Interviewer: What is the target, and where does the binder sit?

Designer: It is phage major capsid protein E from Alistipes. A 76-residue, two-helix minibinder lies against a site made mostly of helices and loops. Every structure and binding outcome here is computed, not measured.

Interviewer: The target sequence is: MADMRKPLFDLSQVDMQAELNSYMPGSGLAWPTLFPLRYTPTLDIKSLEGNDGIPVSADVIAFNAKAPQKTRKTIGTWSGQVAKVAISRQKDEKQIKEYQILRSYAQSSGNPNVALQLVDMVYEDVQFCYEGVNYLAEDLDLQVGSKSAIVLKTENNNDVVTQNALNFNIPSAHKTGVKNKWSASSDSDPLGDIIAGQKAIQKEGFSRPMYAIMEQAAFDKLLMSEKTVKRVSPVVLTATGLASSDTLTIDLVNTYMRSKGYPQIIVIDSYVKREARDGSQTTYKPWAENVAVLSPTPQLGWTWWSDVPQVSDTDALQAYRENVKITRYSELNPMLEVTLAEAYIMPALINRQSLYYINTENTSWNEGNA

The starting binder is: SLFERLRRFLRRFRKMVRAIFEYAKFFLRMMKKFSANADDEDNERFLRRLARKKMKKRFRRMFRHYRREFRRILRQ

Co-folded model of the target and the binder:
Amino acid sequence: MADMRKPLFDLSQVDMQAELNSYMPGSGLAWPTLFPLRYTPTLDIKSLEGNDGIPVSADVIAFNAKAPQKTRKTIGTWSGQVAKVAISRQKDEKQIKEYQILRSYAQSSGNPNVALQLVDMVYEDVQFCYEGVNYLAEDLDLQVGSKSAIVLKTENNNDVVTQNALNFNIPSAHKTGVKNKWSASSDSDPLGDIIAGQKAIQKEGFSRPMYAIMEQAAFDKLLMSEKTVKRVSPVVLTATGLASSDTLTIDLVNTYMRSKGYPQIIVIDSYVKREARDGSQTTYKPWAENVAVLSPTPQLGWTWWSDVPQVSDTDALQAYRENVKITRYSELNPMLEVTLAEAYIMPALINRQSLYYINTENTSWNEGNA
Amino acid sequence: SLFERLRRFLRRFRKMVRAIFEYAKFFLRMMKKFSANADDEDNERFLRRLARKKMKKRFRRMFRHYRREFRRILRQ
Repeated sequence: MADMRKPLFDLSQVDMQAELNSYMPGSGLAWPTLFPLRYTPTLDIKSLEGNDGIPVSADVIAFNAKAPQKTRKTIGTWSGQVAKVAISRQKDEKQIKEYQILRSYAQSSGNPNVALQLVDMVYEDVQFCYEGVNYLAEDLDLQVGSKSAIVLKTENNNDVVTQNALNFNIPSAHKTGVKNKWSASSDSDPLGDIIAGQKAIQKEGFSRPMYAIMEQAAFDKLLMSEKTVKRVSPVVLTATGLASSDTLTIDLVNTYMRSKGYPQIIVIDSYVKREARDGSQTTYKPWAENVAVLSPTPQLGWTWWSDVPQVSDTDALQAYRENVKITRYSELNPMLEVTLAEAYIMPALINRQSLYYINTENTSWNEGNA
Repeated sequence: SLFERLRRFLRRFRKMVRAIFEYAKFFLRMMKKFSANADDEDNERFLRRLARKKMKKRFRRMFRHYRREFRRILRQ
């Protein structure tokens, strides 16, 4: 077990906490809206949802008749455990020496620009690690949202000890393809596909879908569809004077959809980066590109989280912001200044019976294609 | 539920405002720690100006983020 020694950089716990509290992670993260944080004191999460949908109506019965027993449709439950996620960043002996040289120079020169460089060096790893946990949440939450399952692999979540797979058991009847791929602009009917999904859920007696959540590329294909232009034409002509794919906007499409009681479109434009062991970086879209999800609410689920334990007998600095713990410490052999971010999280869907999944580029759901 | 979402929004907004002021206070303290002439009146005035610049940058990011979130809440 490595000893967590006092940091070598000039940083106090209150300074680290103030930086952490005031830092704004990258704009455009979708997960805080789609999967807000929800606290659990335990590591185990179970679904408590039994039924979702329109209540079963009572019967009119004669006096002294036996009241009929009513049943409710349920789907299978799921259970899971919050996973420990972590990211760290280190400064090695060379970088520590560079810091010490700059510190000496700042003291002798009085140059505030050098002092500013030192402050930035002190804070940059805190920012990096906090950002990293937020982007990991983006990755996990959007995968769960668009795939109704999550698979954690060593390659994707280095040093994470988690369950191999968690499936939220969306009924197969609520996972579908489309008659015509959304990329086939002359034949596709993306709004029709969404409307059909809404009607399918309502016919089964579940909560009416009010939102259609999709990635930017799928929405772009929706806008290019000739049938989309045709359906929204009255609204677009009134607003712009010309009905074409070029004059359509999300607001105009949603004006049409709201006026008919159809689901509003929410577009996700999220990218995440993963760094491999060799330092190479891969950018990808965590929301499955060809998936649209219908939901009765703009919230798809929760990011369940549990406390990271505080260690009271240590020289390491510790700071907390919501679900994230930042620890800062040094090691002697090898000589390192380490910043570590930790969180216990597990994304989970809600309203599973009322969710409807559309593969926009295939005639069937084609599981695993997300 | 709109009332509850707006209450949570305002609570988060106020918390961030306080956090940015605390950041600026501690940023100034760190700058003074690294400065050779921390007690010089002109240097202290300059460092306070830098701290205000950092605080303003954090506020701009915060306002951009919360304006977007406020609009999203109103559309729901």

Each trial mutates the incumbent, the best binder so far. What do K33R, F34W, M62I and R72I do?

Designer: The modelled interaction gets much weaker. Tryptophan loses F34's contacts with target D10, Y99 and R103, perhaps through excess bulk. K33's salt bridge to target D10 and R72's hydrogen bond to target T33 also go, so the cause is uncertain.

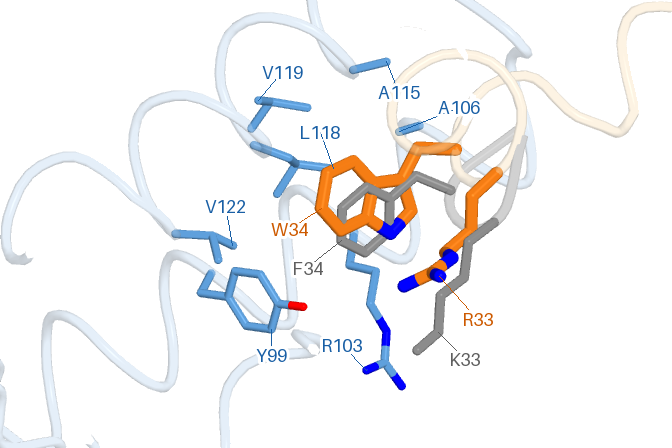
F34W and K33R near target Y99, R103 and L118, with old side chains gray, new ones orange and target residues blue. In every panel, a dashed line is a polar contact in that particular model; only those that persist from model to model count as bonds in the text.

Interviewer: What about M31F, F46S, L47F and R58A?

Designer: They greatly weaken the modelled interaction, leaving no reliable placement. Binder M31 sat against target A115, L116 and V119, while R58 bonded to target E19 and S22. Crowding the first patch or abandoning the second could be responsible.

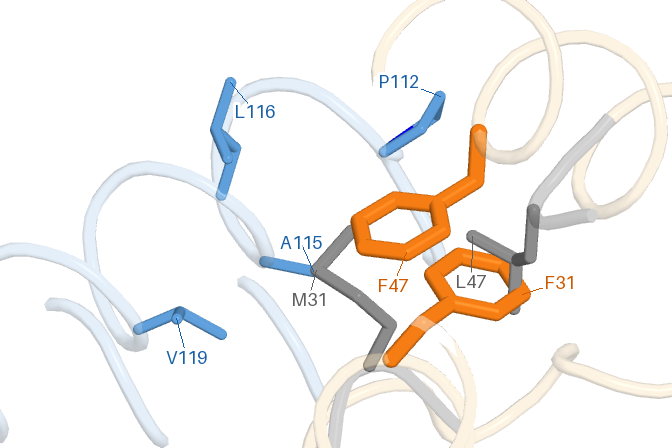
M31F and L47F beside target P112, A115, L116 and V119.

Interviewer: And I20L with M30R?

Designer: The modelled interaction is essentially unchanged, so the starting design stays. Arginine keeps methionine's contacts with target D15 and Y123 and pairs with E19, but binder M31 loses some packing, possibly cancelling the gain.

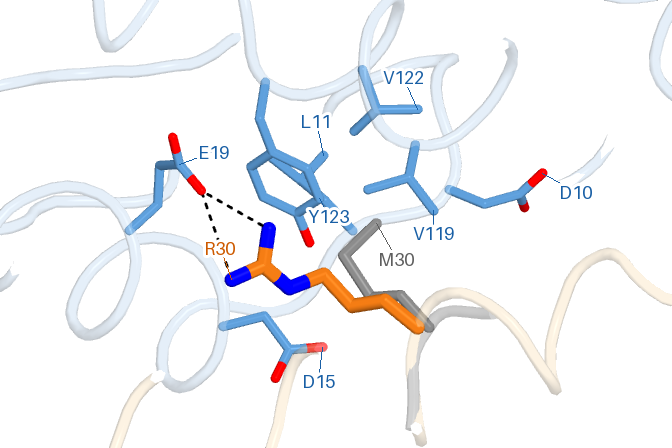
M30R among target D15, E19, V119 and Y123.

Interviewer: How do F26D and R58I fare?

Designer: The modelled interaction becomes far weaker. Where F26 covered target V14 and A18, aspartate brings a negative charge near target D15, probably repelling it. Isoleucine also cannot replace R58's polar bonds.

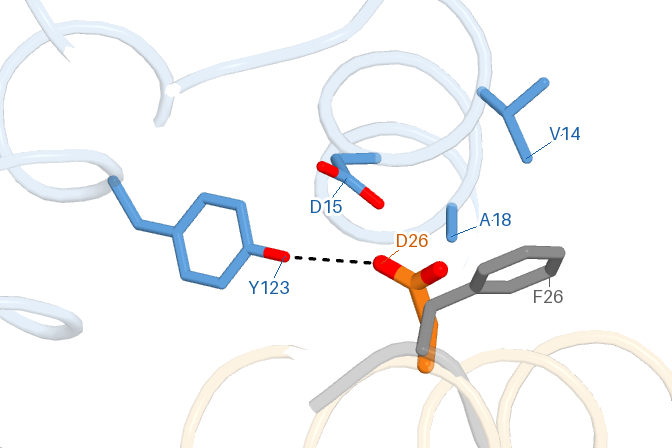
F26D near target V14, D15 and A18.

Interviewer: What comes of M16Q and S35D?

Designer: The modelled interaction gets stronger, and both are carried forward. Methionine simply rested against target S22 and M24. Glutamine keeps the M24 contact, and its amide hydrogen-bonds to target R321 and the backbone of N21 and S22. Binder D35 meets target G110, so either mutation may contribute.

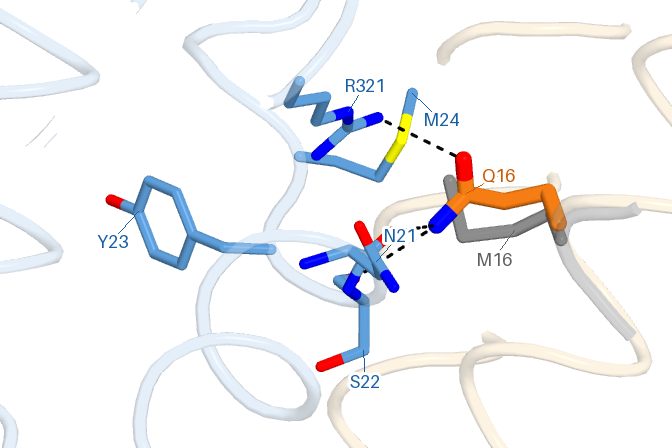
M16Q beside target N21, S22, M24 and R321.

Interviewer: And F27E, A36T, R58M and Q76L?

Designer: A much weaker modelled interaction results, with no dependable pose. Glutamate puts charge where F27 met the hydrophobic target residues L116 and V119, and methionine cannot form R58's salt bridge. Both are plausible costs.

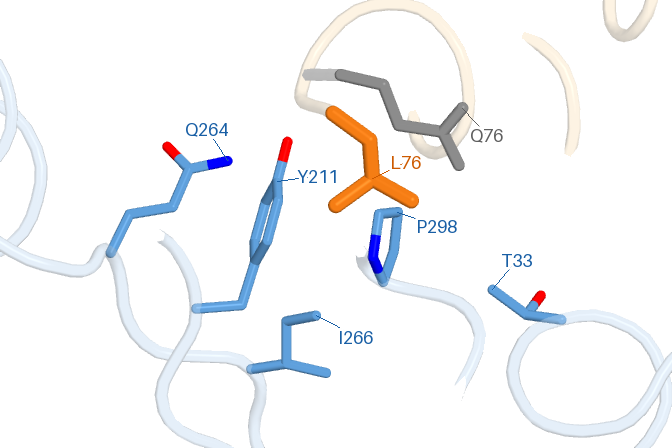
Q76L near target Y211, I266 and P298.

Interviewer: What happens with L47F, K54R, R61S and R75M?

Designer: The modelled interaction holds about level, and the incumbent stays. Arginine preserves K54's salt bridge to target D120. Serine gives up R61's hydrogen bond to the target M24 backbone, while binder M75 gains packing against target Y211, Q264 and I266.

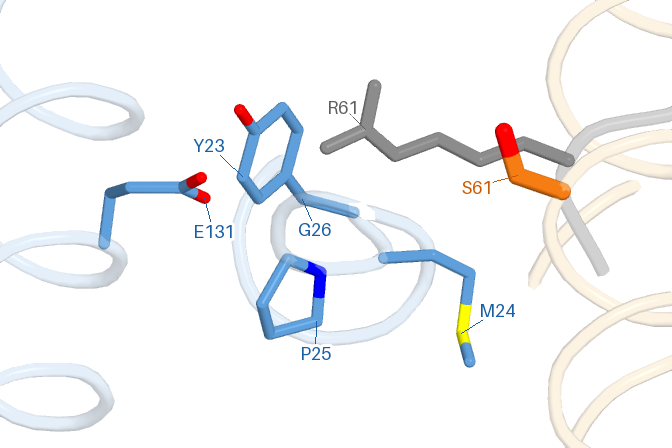
R61S beside target M24, P25 and E131.

Interviewer: How about A19Q, R29K, A36T and R58H?

Designer: These make the modelled interaction far weaker. Binder positions 19 and 58 trade their contacts around target S22 for M24, and binder Q16 loses its hydrogen bonds. Threonine's new bond to the target S109 backbone apparently cannot compensate.

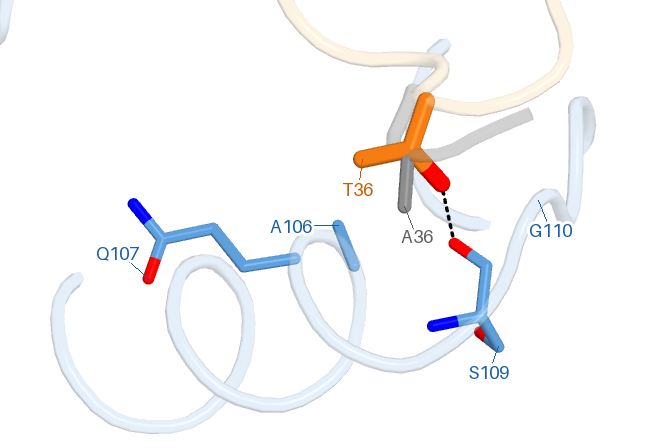
A36T near target Q107 and S109.

Interviewer: What do Y23N, M30L, F34L and F46E bring?

Designer: A stronger modelled interaction, making this the incumbent. Tyrosine lay against target E19 and S22, whereas the smaller asparagine hydrogen-bonds to both. The leucines touch less than their predecessors but still reach target V119 and L118, and binder E46 stays against target P112. The binder's loop also gains bonds to the target backbone at S109 and N111. Better polar pairing may explain the gain, though no mutation is isolated.

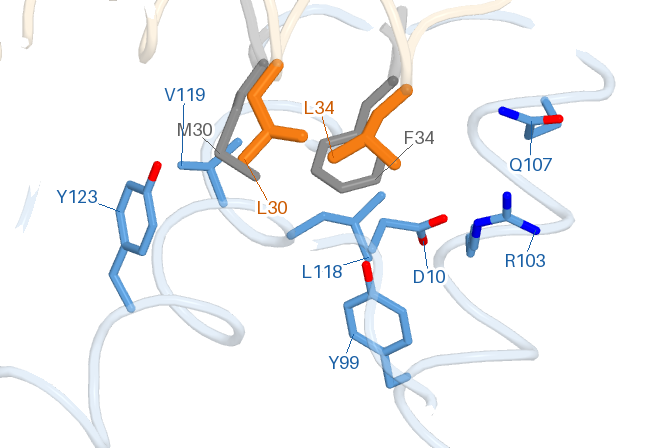
F34L and M30L near target D10, L118 and V119.

Interviewer: And R61W with Y66F?

Designer: The modelled interaction hardly moves, so neither is kept. Tryptophan spreads along the target loop from M24 to S27 but forfeits arginine's salt bridge to E131, perhaps an even trade. Either ring at binder position 66 touches target M24.

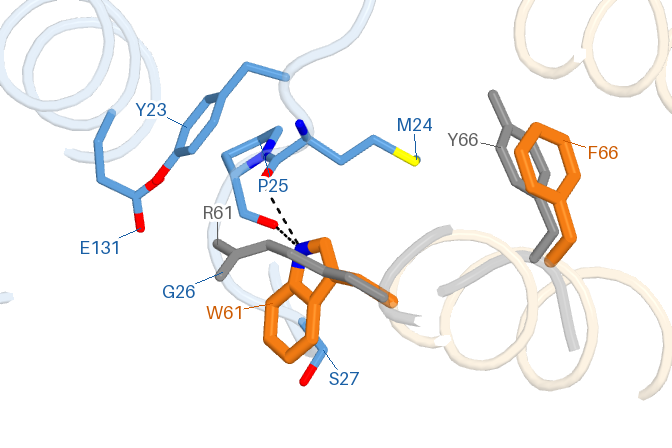
R61W and Y66F beside target M24, P25, G26 and S27.

Interviewer: What follows from I20P, D35P, E46L and L47M?

Designer: The modelled interaction weakens sharply, and the binder's placement becomes uncertain. Proline lacks a backbone amide hydrogen and may distort the first helix where I20 met target S22. The other proline replaces D35, which bonded to the target N111 backbone.

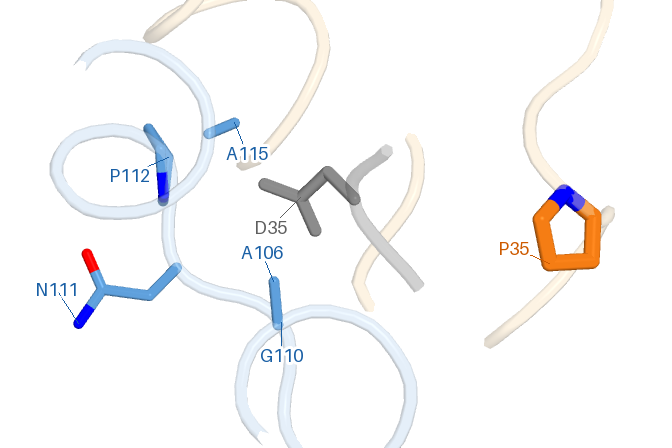
D35P, overlaid on the earlier design's pose, near target G110, N111 and P112.

Interviewer: How does the trial of L30N, L50A, R61Q and Q76F go?

Designer: The modelled interaction gets weaker. Asparagine adds hydrogen bonds to target D15 and Y123, but alanine loses L50's reach to target P112 and N113, and glutamine drops the bridge to target E131. Binder K54 also switches from target D120 to E19. The losses seem to outweigh the new bonds.

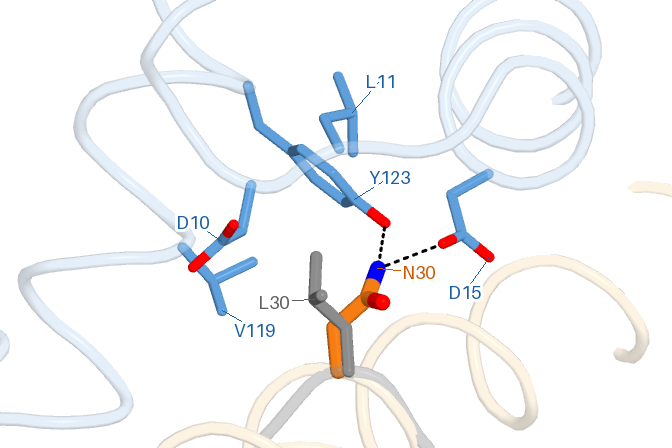
L30N among target D15, V119 and Y123.

Interviewer: And F26Q with L34D?

Designer: They leave the modelled interaction much weaker, without a trustworthy pose. Binder F26 and L34 covered target V14, A18 and L118, which probably suit these polar replacements poorly. Aspartate may also repel target D10.

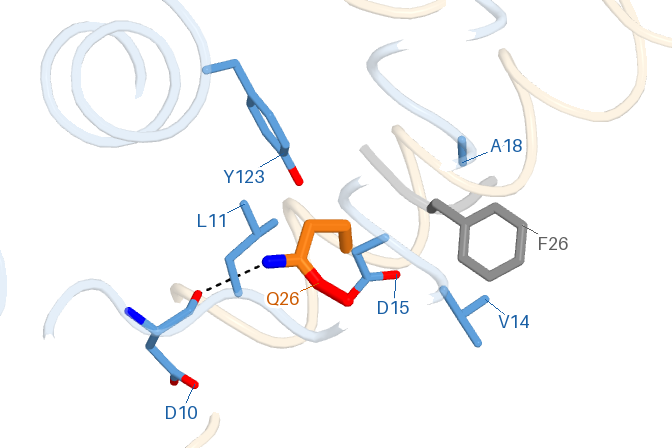
F26Q near target V14, D15 and A18.

Interviewer: What about N23Y, F26S, L30R and L34F?

Designer: The modelled interaction is about as strong as before, and the incumbent remains. Binder N23's hydrogen bonds disappear, but serine bonds to target D15 and Y123, arginine pairs with D15, and phenylalanine regains target R103, A115 and V119. So binder position 26 can be polar, at least in this company.

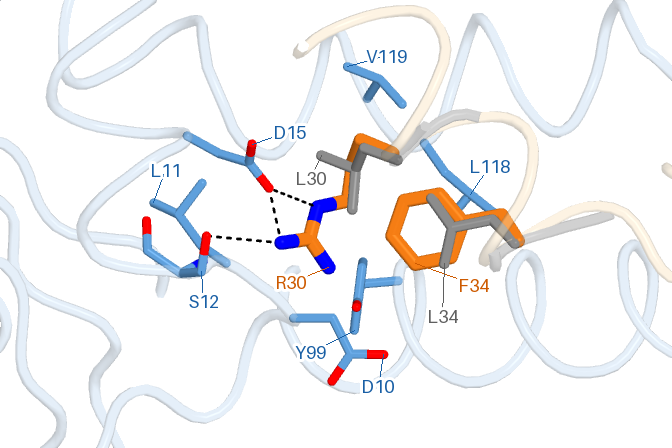
L34F and L30R near target S12, D15, L118 and V119.

Interviewer: What is the effect of A19G, L34M, L50V and Q76L?

Designer: The modelled interaction turns far weaker. Methionine and leucine both add contacts, which doesn't explain that. However, glycine loses A19's packing against target N21 and S22 and may loosen the helix, binder Q16 loses its bond to target N21, and valine falls short of target P112 and N113.

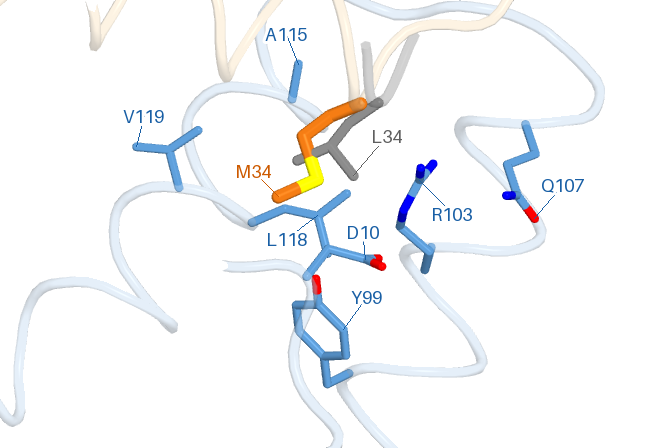
L34M among target R103, A115, L118 and V119.

Interviewer: And F27M with R75K?

Designer: Little changes in the modelled interaction, and neither is adopted. Methionine retains F27's contacts with target V119 and Y123, though not L116, and lysine keeps the salt bridge to target D251. Preserving the chemistry seems sufficient here.

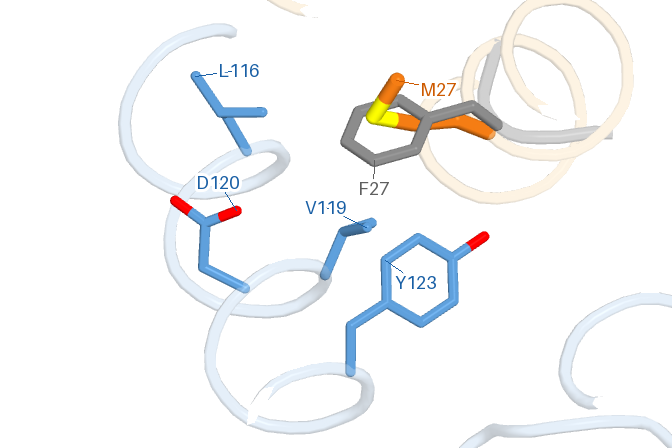
F27M beside target L116, V119 and Y123.

Interviewer: Which design comes out best overall?

Designer: The one carrying M16Q, Y23N, M30L, F34L, S35D and F46E. Its interface is confidently predicted, and its modelled interaction is stronger than the starting design's.

Its sequence is: SLFERLRRFLRRFRKQVRAIFENAKFFLRLMKKLDANADDEDNERELRRLARKKMKKRFRRMFRHYRREFRRILRQ

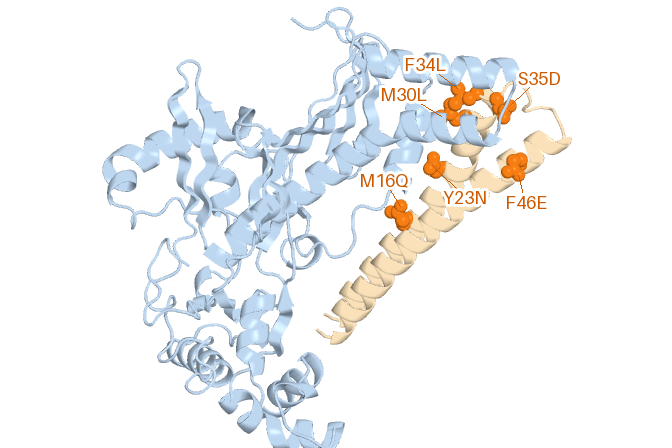
The whole final complex, with the target pale blue, the binder pale orange and side chains that differ from the start as orange spheres.

Interviewer: So what does this target want from a binder?

Designer: Mutations came in groups, so individual roles are inferred. Around target E19, N21 and S22, the predictions favor hydrogen-bonding amides at binder positions 16 and 23, a small alanine at 19 and arginine at 58. Every trial replacing A19 or R58 has a much weaker modelled interaction.

They also favor hydrophobic binder residues at 27, 31, 34 and 50 against the target stretch from P112 to Y123, with leucine or phenylalanine at 34 and leucine rather than something shorter at 50. Binder positions 26 and 30 can either supply hydrophobic packing or, in combination, bond to target D15. Around this core, the binder's loop bonds to the target backbone, and positive side chains at binder positions 29 and 54 meet target D15 and D120.

The predictions disfavor acidic side chains at binder positions 26, 27 and 34, and proline or glycine in the middle of the first helix. Extra contacts elsewhere do not appear to make up for disturbing the network around target S22.